Biochemist: The target is bacterial biotin carboxylase: MAHQVLAEMVANVLSVVAEPGATVAAGDIIVILESMKMEIPVLAEAGGILLDVKVRAGDVVQEGDILAVVA

The starting nanobody is: QLQLVESGGGLVQAGGSLRLSCTASGFSKVMGWFRQGPGKEREFVASILVRTGFTNYADSVKGRFTISRDNAKNTLYLQMNSLKSEDTAVYYCAAGDRLRPLYLFIEEGYDYWGKGTRVTVSS

Computed backbone of the complex, before any changes:
């Protein structure tokens, strides 16, 4: 089943590390966010296929925004 | 049970350097350093993601401290350069398996803790 990877806070998207279609393992970085001068890695919590990435570098996200979909 | 044993603490002059070590008895997904100064709450210092090597630092130590890990020895290090009196604290090695971003920076993200090693920076 697919699951959504959500932003946990207000942040800028610094980079998108993983590409749609890629296989990810638990602990792999999907995107890196920037908030309050810290780089915050958003990690896959379980292995799967990265179906989609909903953000691009330079975007601003808020808590609850969908960043990626993994299945 | 994962056990963590810190070493390397001691007395050092301001401006000096010190390297802390922490040997882990098993695997975890995230490791980090926290510290507690006299009369203060325990605070985040640095973390490392074991799989990728990605590191984070508290703003107060960025550029002066370096977290690293020797995968073969399952040992975590904290290289502390340009030490200041405000770095005086008991330093704790911590480990956990929570991968959500906020847990990387707070005590609640870490299930296993060492007993700590004391660092005193004299002026």
């Amino acid at each position: 089943m697919a699951h959504q990877v959500l932003a946990e806070m207000v942040a800028n998207v610094l980079s998108v590390v993983a590409e749609p279609g890629a296989t990810v393992a638990a602990g792999d970085i999907i995107v890196i966010l920037e908030s309050m001068k810290m780089e915050i890695p958003v990690l896959a919590e379980a292995g799967g296929i990265l179906l989609d990435v909903k953000v691009r570098a330079g975007d601003v996200v808020q808590e609850g925004d969908i960043l990626a979909v993994v299945a | 049970q994962l056990q963590l044993v810190e070493s390397g603490g001691g007395l050092v002059q301001a401006g000096g350097s010190l390297r802390l070590s922490c040997t882990a008895s098993g695997f975890s997904k995230v490791m980090g350093w926290f510290r507690q100064g006299p009369g203060k709450e325990r605070e985040f210092v640095a973390s490392i993601l074991v799989r990728t090597g990605f590191t984070n630092y508290a703003d107060s130590v960025k550029g002066r401290f370096t977290i690293s890990r020797d995968n073969a020895k399952n040992t975590l290090y904290l290289q502390m350069n340009s030490l200041k009196s405000e770095d005086t604290a008991v330093y704790y090695c911590a480990a956990g398996d929570r991968l959500r971003p906020l847990y990387l920076f707070i005590e609640e993200g870490y299930d296993y803790w060492g007993k700590g090693t004391r660092v005193t920076v004299s002026s």

Structural biologist: All structures and binding changes here are computed rather than measured, with each mutant judged by how a structure prediction model scores its interface.

Biochemist: Numbering sequentially along each chain, what does F to K at binder position 54 do?

Structural biologist: Predicted affinity decreases. F54 rests on the target's I29, I32 and P41, while the mutant has no reliable placement. That hydrophobic patch probably suits a charged side chain poorly.

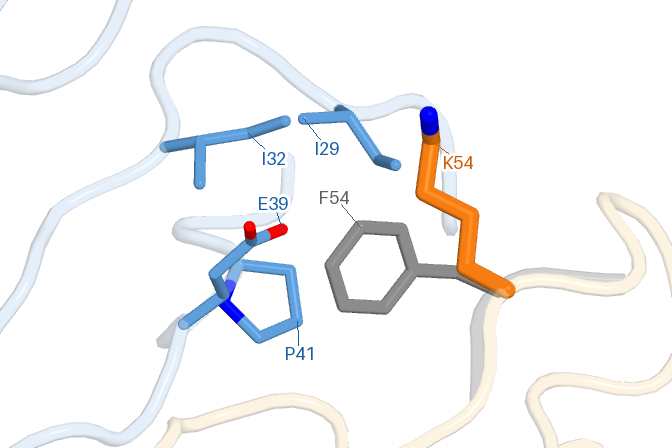
F to K at position 54, overlaid on the earlier pose, with the old side chain gray, the new orange, and target I29, I32 and P41 blue. The close-ups each come from a single predicted structure, whose polar contacts are dashed; a bond that most other predictions lack is treated as absent in the text.

Biochemist: And F to V at position 54?

Structural biologist: It scores below the starting design, and its pose is uncertain. Valine is hydrophobic, but may be too short to cover the patch as the ring does.

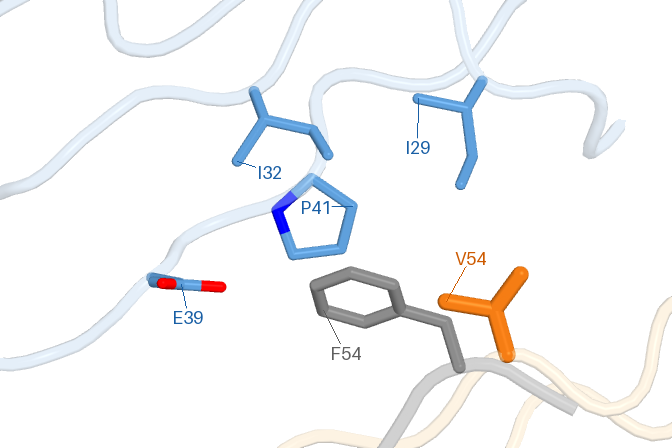
F to V at position 54, beside target I29, I32 and P41.

Biochemist: What about L to D at position 102?

Structural biologist: It is predicted to be deleterious. L102 touches target E8 and M9. The mutant cannot be placed confidently, but repulsion between aspartate and E8 is a plausible cause.

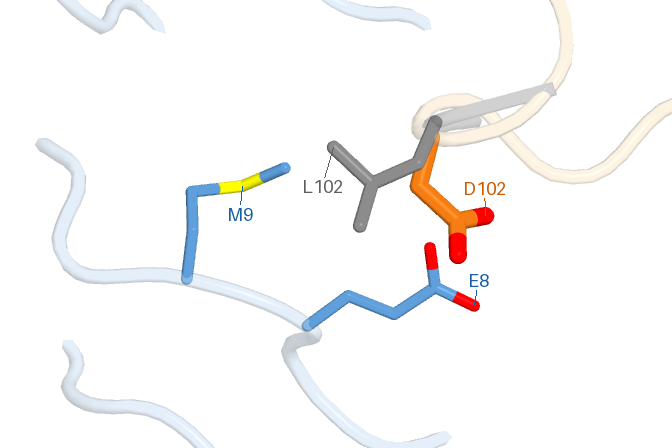
L to D at position 102, overlaid on the earlier pose near target E8 and M9.

Biochemist: Take F to Y at position 54 with L to V at position 99.

Structural biologist: The pair is inferior by the score, with no dependable pose. Tyrosine brings a hydroxyl to the hydrophobic patch, and valine shortens a side chain that meets target A26, G27 and L43. Either could be responsible.

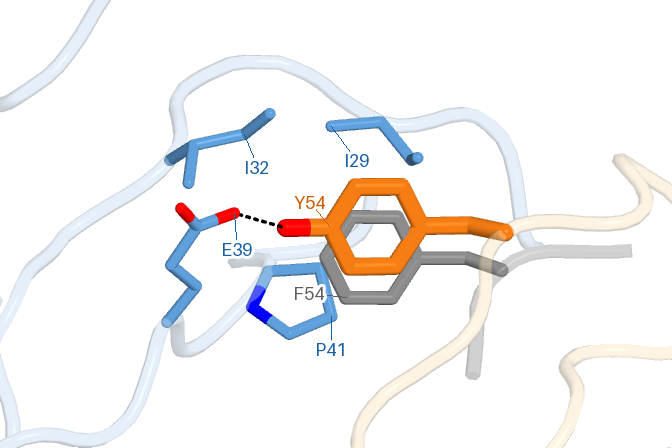
F to Y at position 54, near target I29, I32 and P41.

Biochemist: How does P to H at position 101 fare?

Structural biologist: Predicted affinity increases greatly, and this becomes the running best. Histidine keeps proline's contacts with target I40 and V42, reaches A7, E8 and M9, and hydrogen-bonds to E8's backbone and side chain. Its ring seems suited to a site that mixes hydrophobic and polar groups.

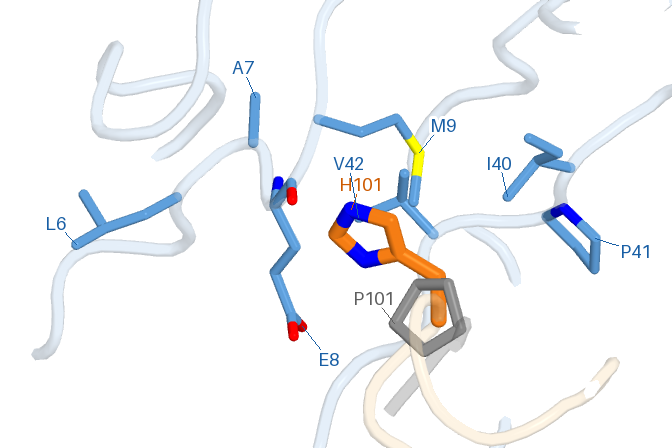
P to H at position 101, among target A7, E8, M9, I40 and V42.

Biochemist: With H101 in place, what about R to N at position 51?

Structural biologist: It scores below the running best. Asparagine trades a salt bridge with target D28 for a hydrogen bond to the neighboring G27 backbone, and binder H101 loses a bond to target E8. The charge pair appears more valuable.

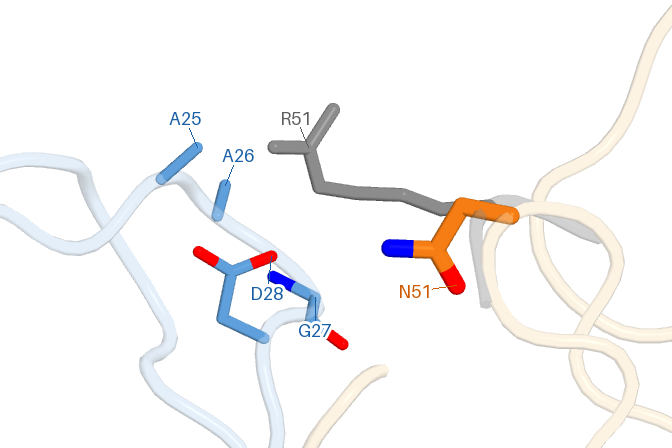
R to N at position 51, beside target G27 and D28.

Biochemist: And R to H at position 100 with L to I at position 102?

Structural biologist: Predicted affinity decreases. H100 still touches target E8 and E45, but a hydrogen bond replaces the E8 salt bridge. I102 keeps leucine's contact with E8, while binder H101 loses a bond to it. The lost charge may matter, though neither mutation is isolated.

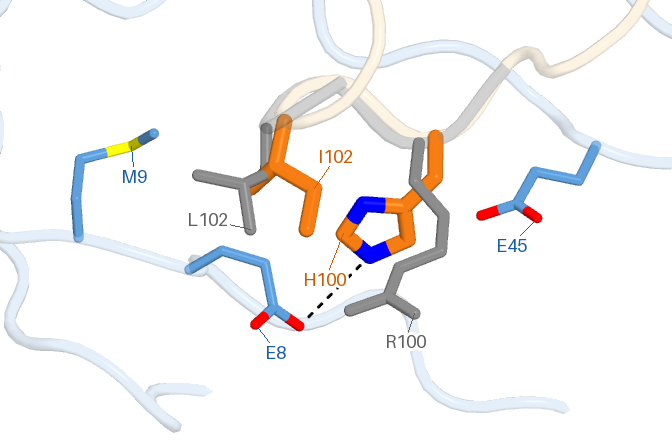
R to H at position 100 and L to I at position 102, near target E8, M9 and E45.

Biochemist: What happens with L to P at position 99?

Structural biologist: It is predicted to be severely damaging. Leucine lies against target A26, G27, L43 and E45, whereas the mutant finds no convincing pose. Proline probably sacrifices that packing and may distort the binder's loop.

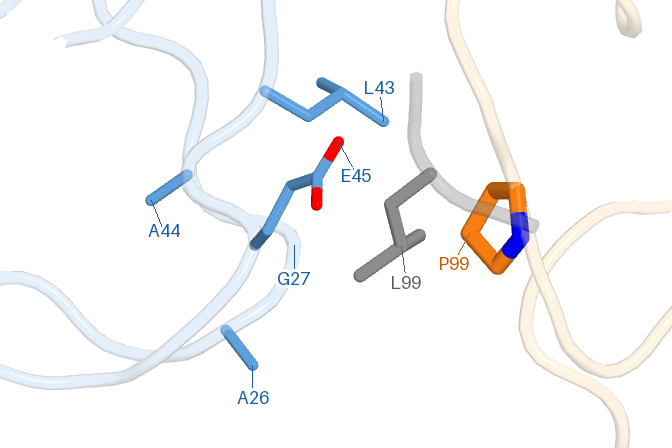
L to P at position 99, near target A26, G27, L43 and E45.

Biochemist: And L to W at position 49?

Structural biologist: It scores far below the running best. L49 sits against target P41 and L43. Tryptophan may be too bulky there, although the mutant's placement is too uncertain to tell.

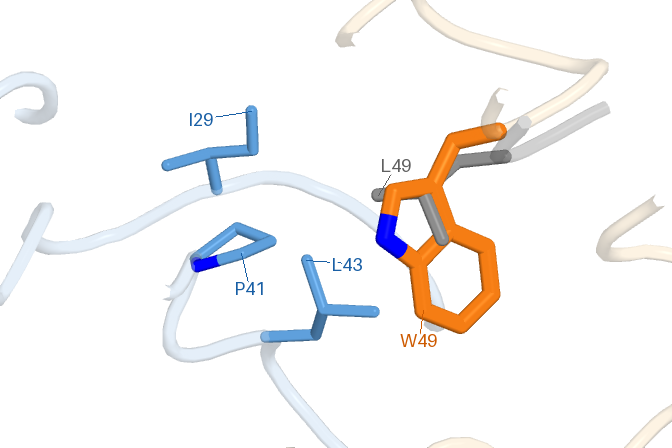
L to W at position 49, beside target P41 and L43.

Biochemist: What does H to S at position 101 do?

Structural biologist: Predicted affinity decreases. Serine hydrogen-bonds to the target's P41 backbone, and binder L102 gains a backbone bond to target E8. These apparently cannot replace histidine's broad packing and its own bonds to E8.

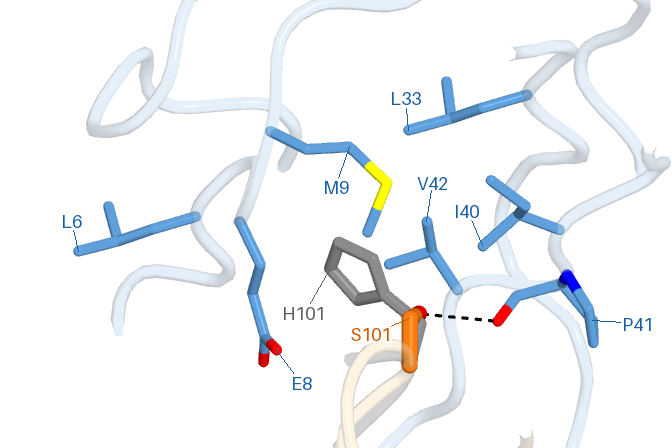
H to S at position 101, among target E8, I40, P41 and V42.

Biochemist: Consider L to A at position 49 with F to N at position 54.

Structural biologist: This mutant is far inferior by the score and has no trustworthy pose. Both mutations remove hydrophobic bulk that covers target P41 and its surroundings, a likely cause, but their effects cannot be separated.

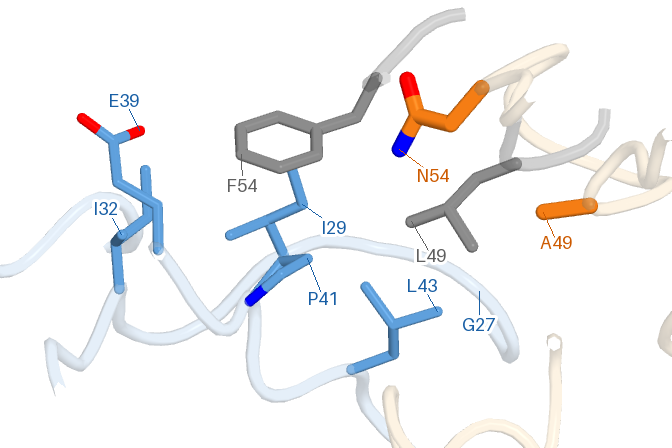
L to A at position 49 and F to N at position 54, near target I29, I32, P41 and L43.

Biochemist: How about F to Y at position 105?

Structural biologist: It is predicted to be deleterious. The ring stays on target M38 and I40, and tyrosine adds a hydrogen bond to the E39 backbone. Target E8 gains a bond from binder L102's backbone but loses one from H101. Burying the hydroxyl may cost more than it returns.

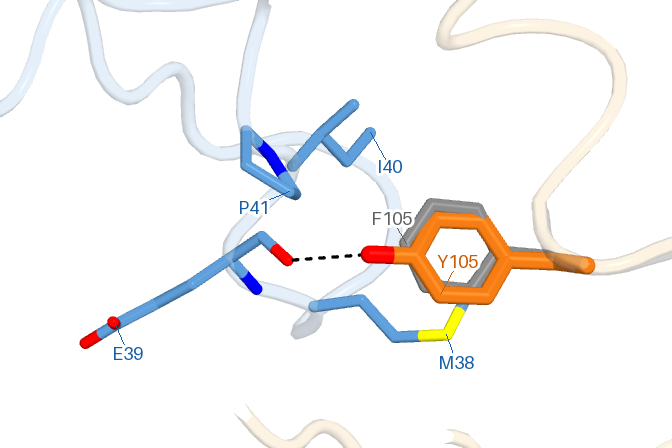
F to Y at position 105, beside target M38, E39 and I40.

Biochemist: And L to N at position 99?

Structural biologist: Predicted affinity decreases sharply, and the pose is unresolved. Asparagine is near leucine's size but polar, suggesting that the site around target A26 and L43 needs hydrophobic packing.

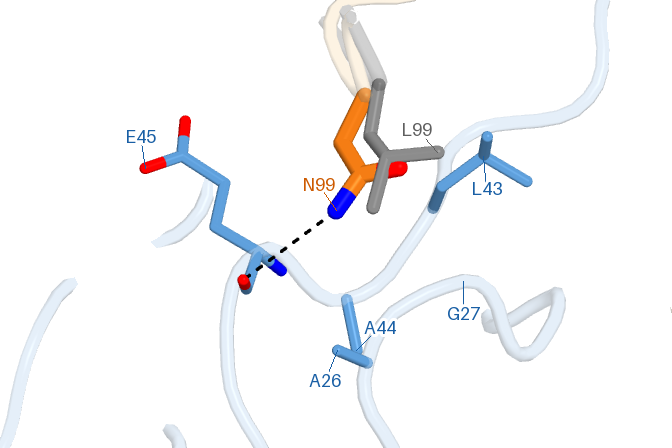
L to N at position 99, near target A26, G27, L43 and E45.

Biochemist: What of L to M at position 49 with R to E at position 100?

Structural biologist: Together they are predicted to be highly damaging, with no reliable placement. Glutamate could repel target E8, arginine's salt-bridge partner, and methionine could fit less well against target P41 and L43. Neither can be singled out.

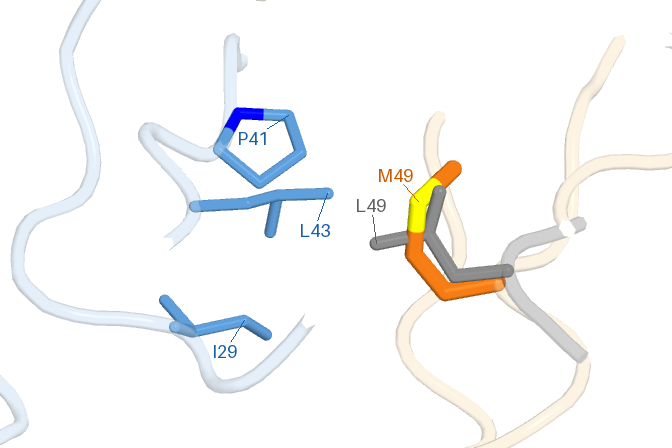
L to M at position 49, beside target P41 and L43.

Biochemist: And H to F at position 101?

Structural biologist: It scores far below the running best, without a settled pose. Phenylalanine is larger and its ring cannot hydrogen-bond to target E8, so aromatic character alone seems insufficient.

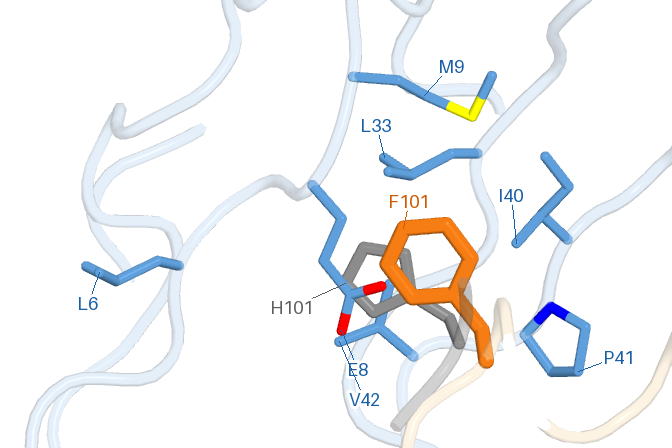
H to F at position 101, among target E8, M9, I40 and V42.

Biochemist: Take L to K at position 102 with E to P at position 107.

Structural biologist: The pair is predicted to be advantageous, and both join the running best. K102 keeps contact with target E8 and adds a backbone hydrogen bond to it, although binder H101 loses an E8 bond and its contact with target M9. Position 107 has no persistent target contact either way. Lysine may suit the nearby acid, or proline may steady the loop.

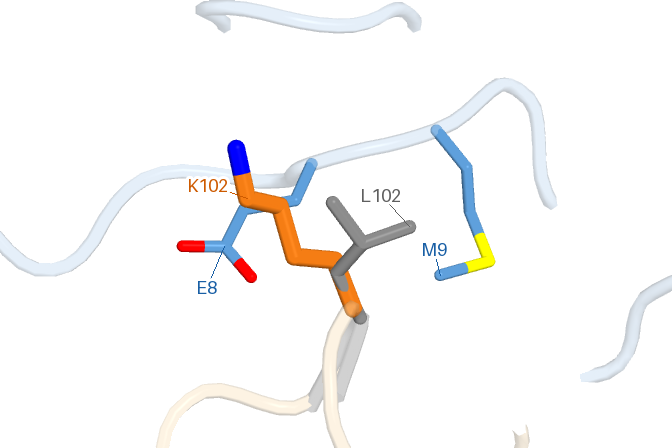
L to K at position 102, beside target E8 and M9.

Biochemist: What does L to Y at position 104 do?

Structural biologist: Predicted affinity decreases steeply. Leucine touches target P41; tyrosine also reaches I40 and L43 and bonds to P41's backbone. Binder F54 gains contact with target E39, and binder D59 forms a salt bridge with target K37, while H101 loses a backbone hydrogen bond with target E8. These contacts do not explain so large a drop.

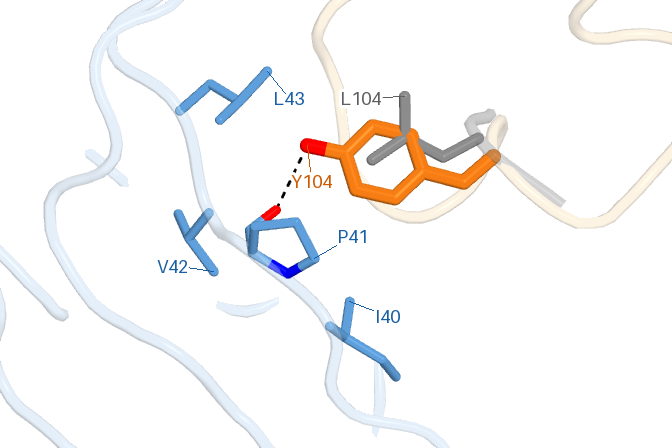
L to Y at position 104, near target I40, P41 and L43.

Biochemist: And N to L at position 56?

Structural biologist: It is superior by the score and becomes the running best. A hydrogen bond to the target's E39 backbone gives way to packing on P41. Binder H101 regains target M9, and binder F105 reaches target M9 and M36, though H101 and K102 each lose a backbone bond with target E8. The added hydrophobic contact plausibly outweighs those losses.

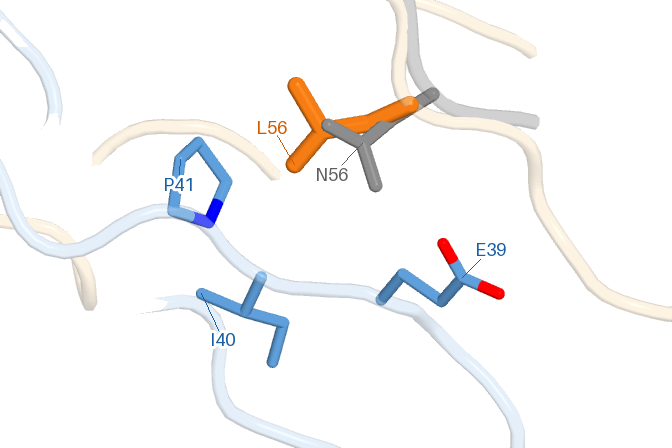
N to L at position 56, beside target E39, I40 and P41.

Biochemist: What about L to N at position 56 with K to L at position 102?

Structural biologist: It scores far below the running best. N56 recovers its bond to target E39, and binder H101 one to target E8. However, position 56 leaves target P41, binder F105 loses target M9 and M36, and the salt bridge that K102 now makes with E8 disappears. P107 remains, so it apparently cannot sustain the gains alone.

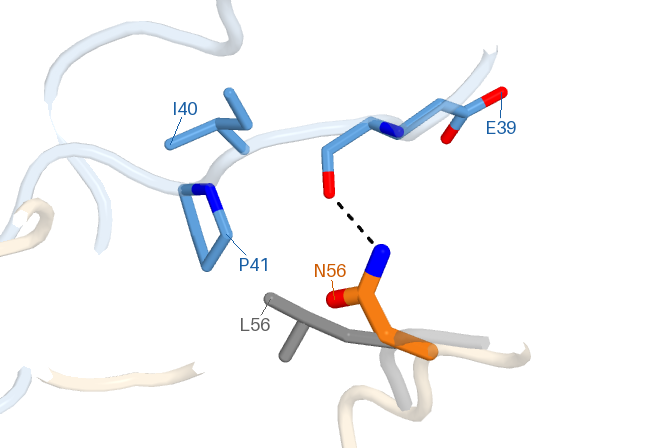
L to N at position 56, beside target E39, I40 and P41.

Biochemist: Which design is best overall?

Structural biologist: The one carrying N to L at position 56, P to H at position 101, L to K at position 102 and E to P at position 107. It scores far above the start, with a confidently predicted interface: QLQLVESGGGLVQAGGSLRLSCTASGFSKVMGWFRQGPGKEREFVASILVRTGFTLYADSVKGRFTISRDNAKNTLYLQMNSLKSEDTAVYYCAAGDRLRHKYLFIPEGYDYWGKGTRVTVSS

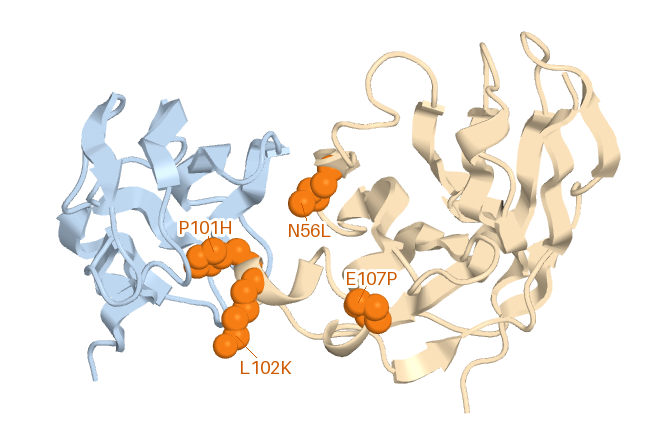
The final complex, with the target pale blue, the binder pale orange and the changed side chains as orange spheres.

Biochemist: So what does this target want from a binder?

Structural biologist: The predictions favor hydrophobic cover around target P41, supplied by leucines at binder positions 49, 56 and 104 and by F54, which also spans target I29 and I32. They favor leucine at 99 against target A26 and L43, and phenylalanine at 105 against target I40 and the nearby methionines. Histidine at 101 gives the clearest single gain, probably by combining packing with hydrogen bonding. Positive side chains suit the target's acids, with binder R51 facing D28, and R100 and K102 facing E8, though the evidence for those last two comes from paired mutations.

The predictions disfavor acidic residues near target E8, lysine or valine at 54, tryptophan at 49, proline or asparagine at 99, and serine or phenylalanine at 101. They also disfavor tyrosine at 104 or 105, despite the hydrogen bond each adds.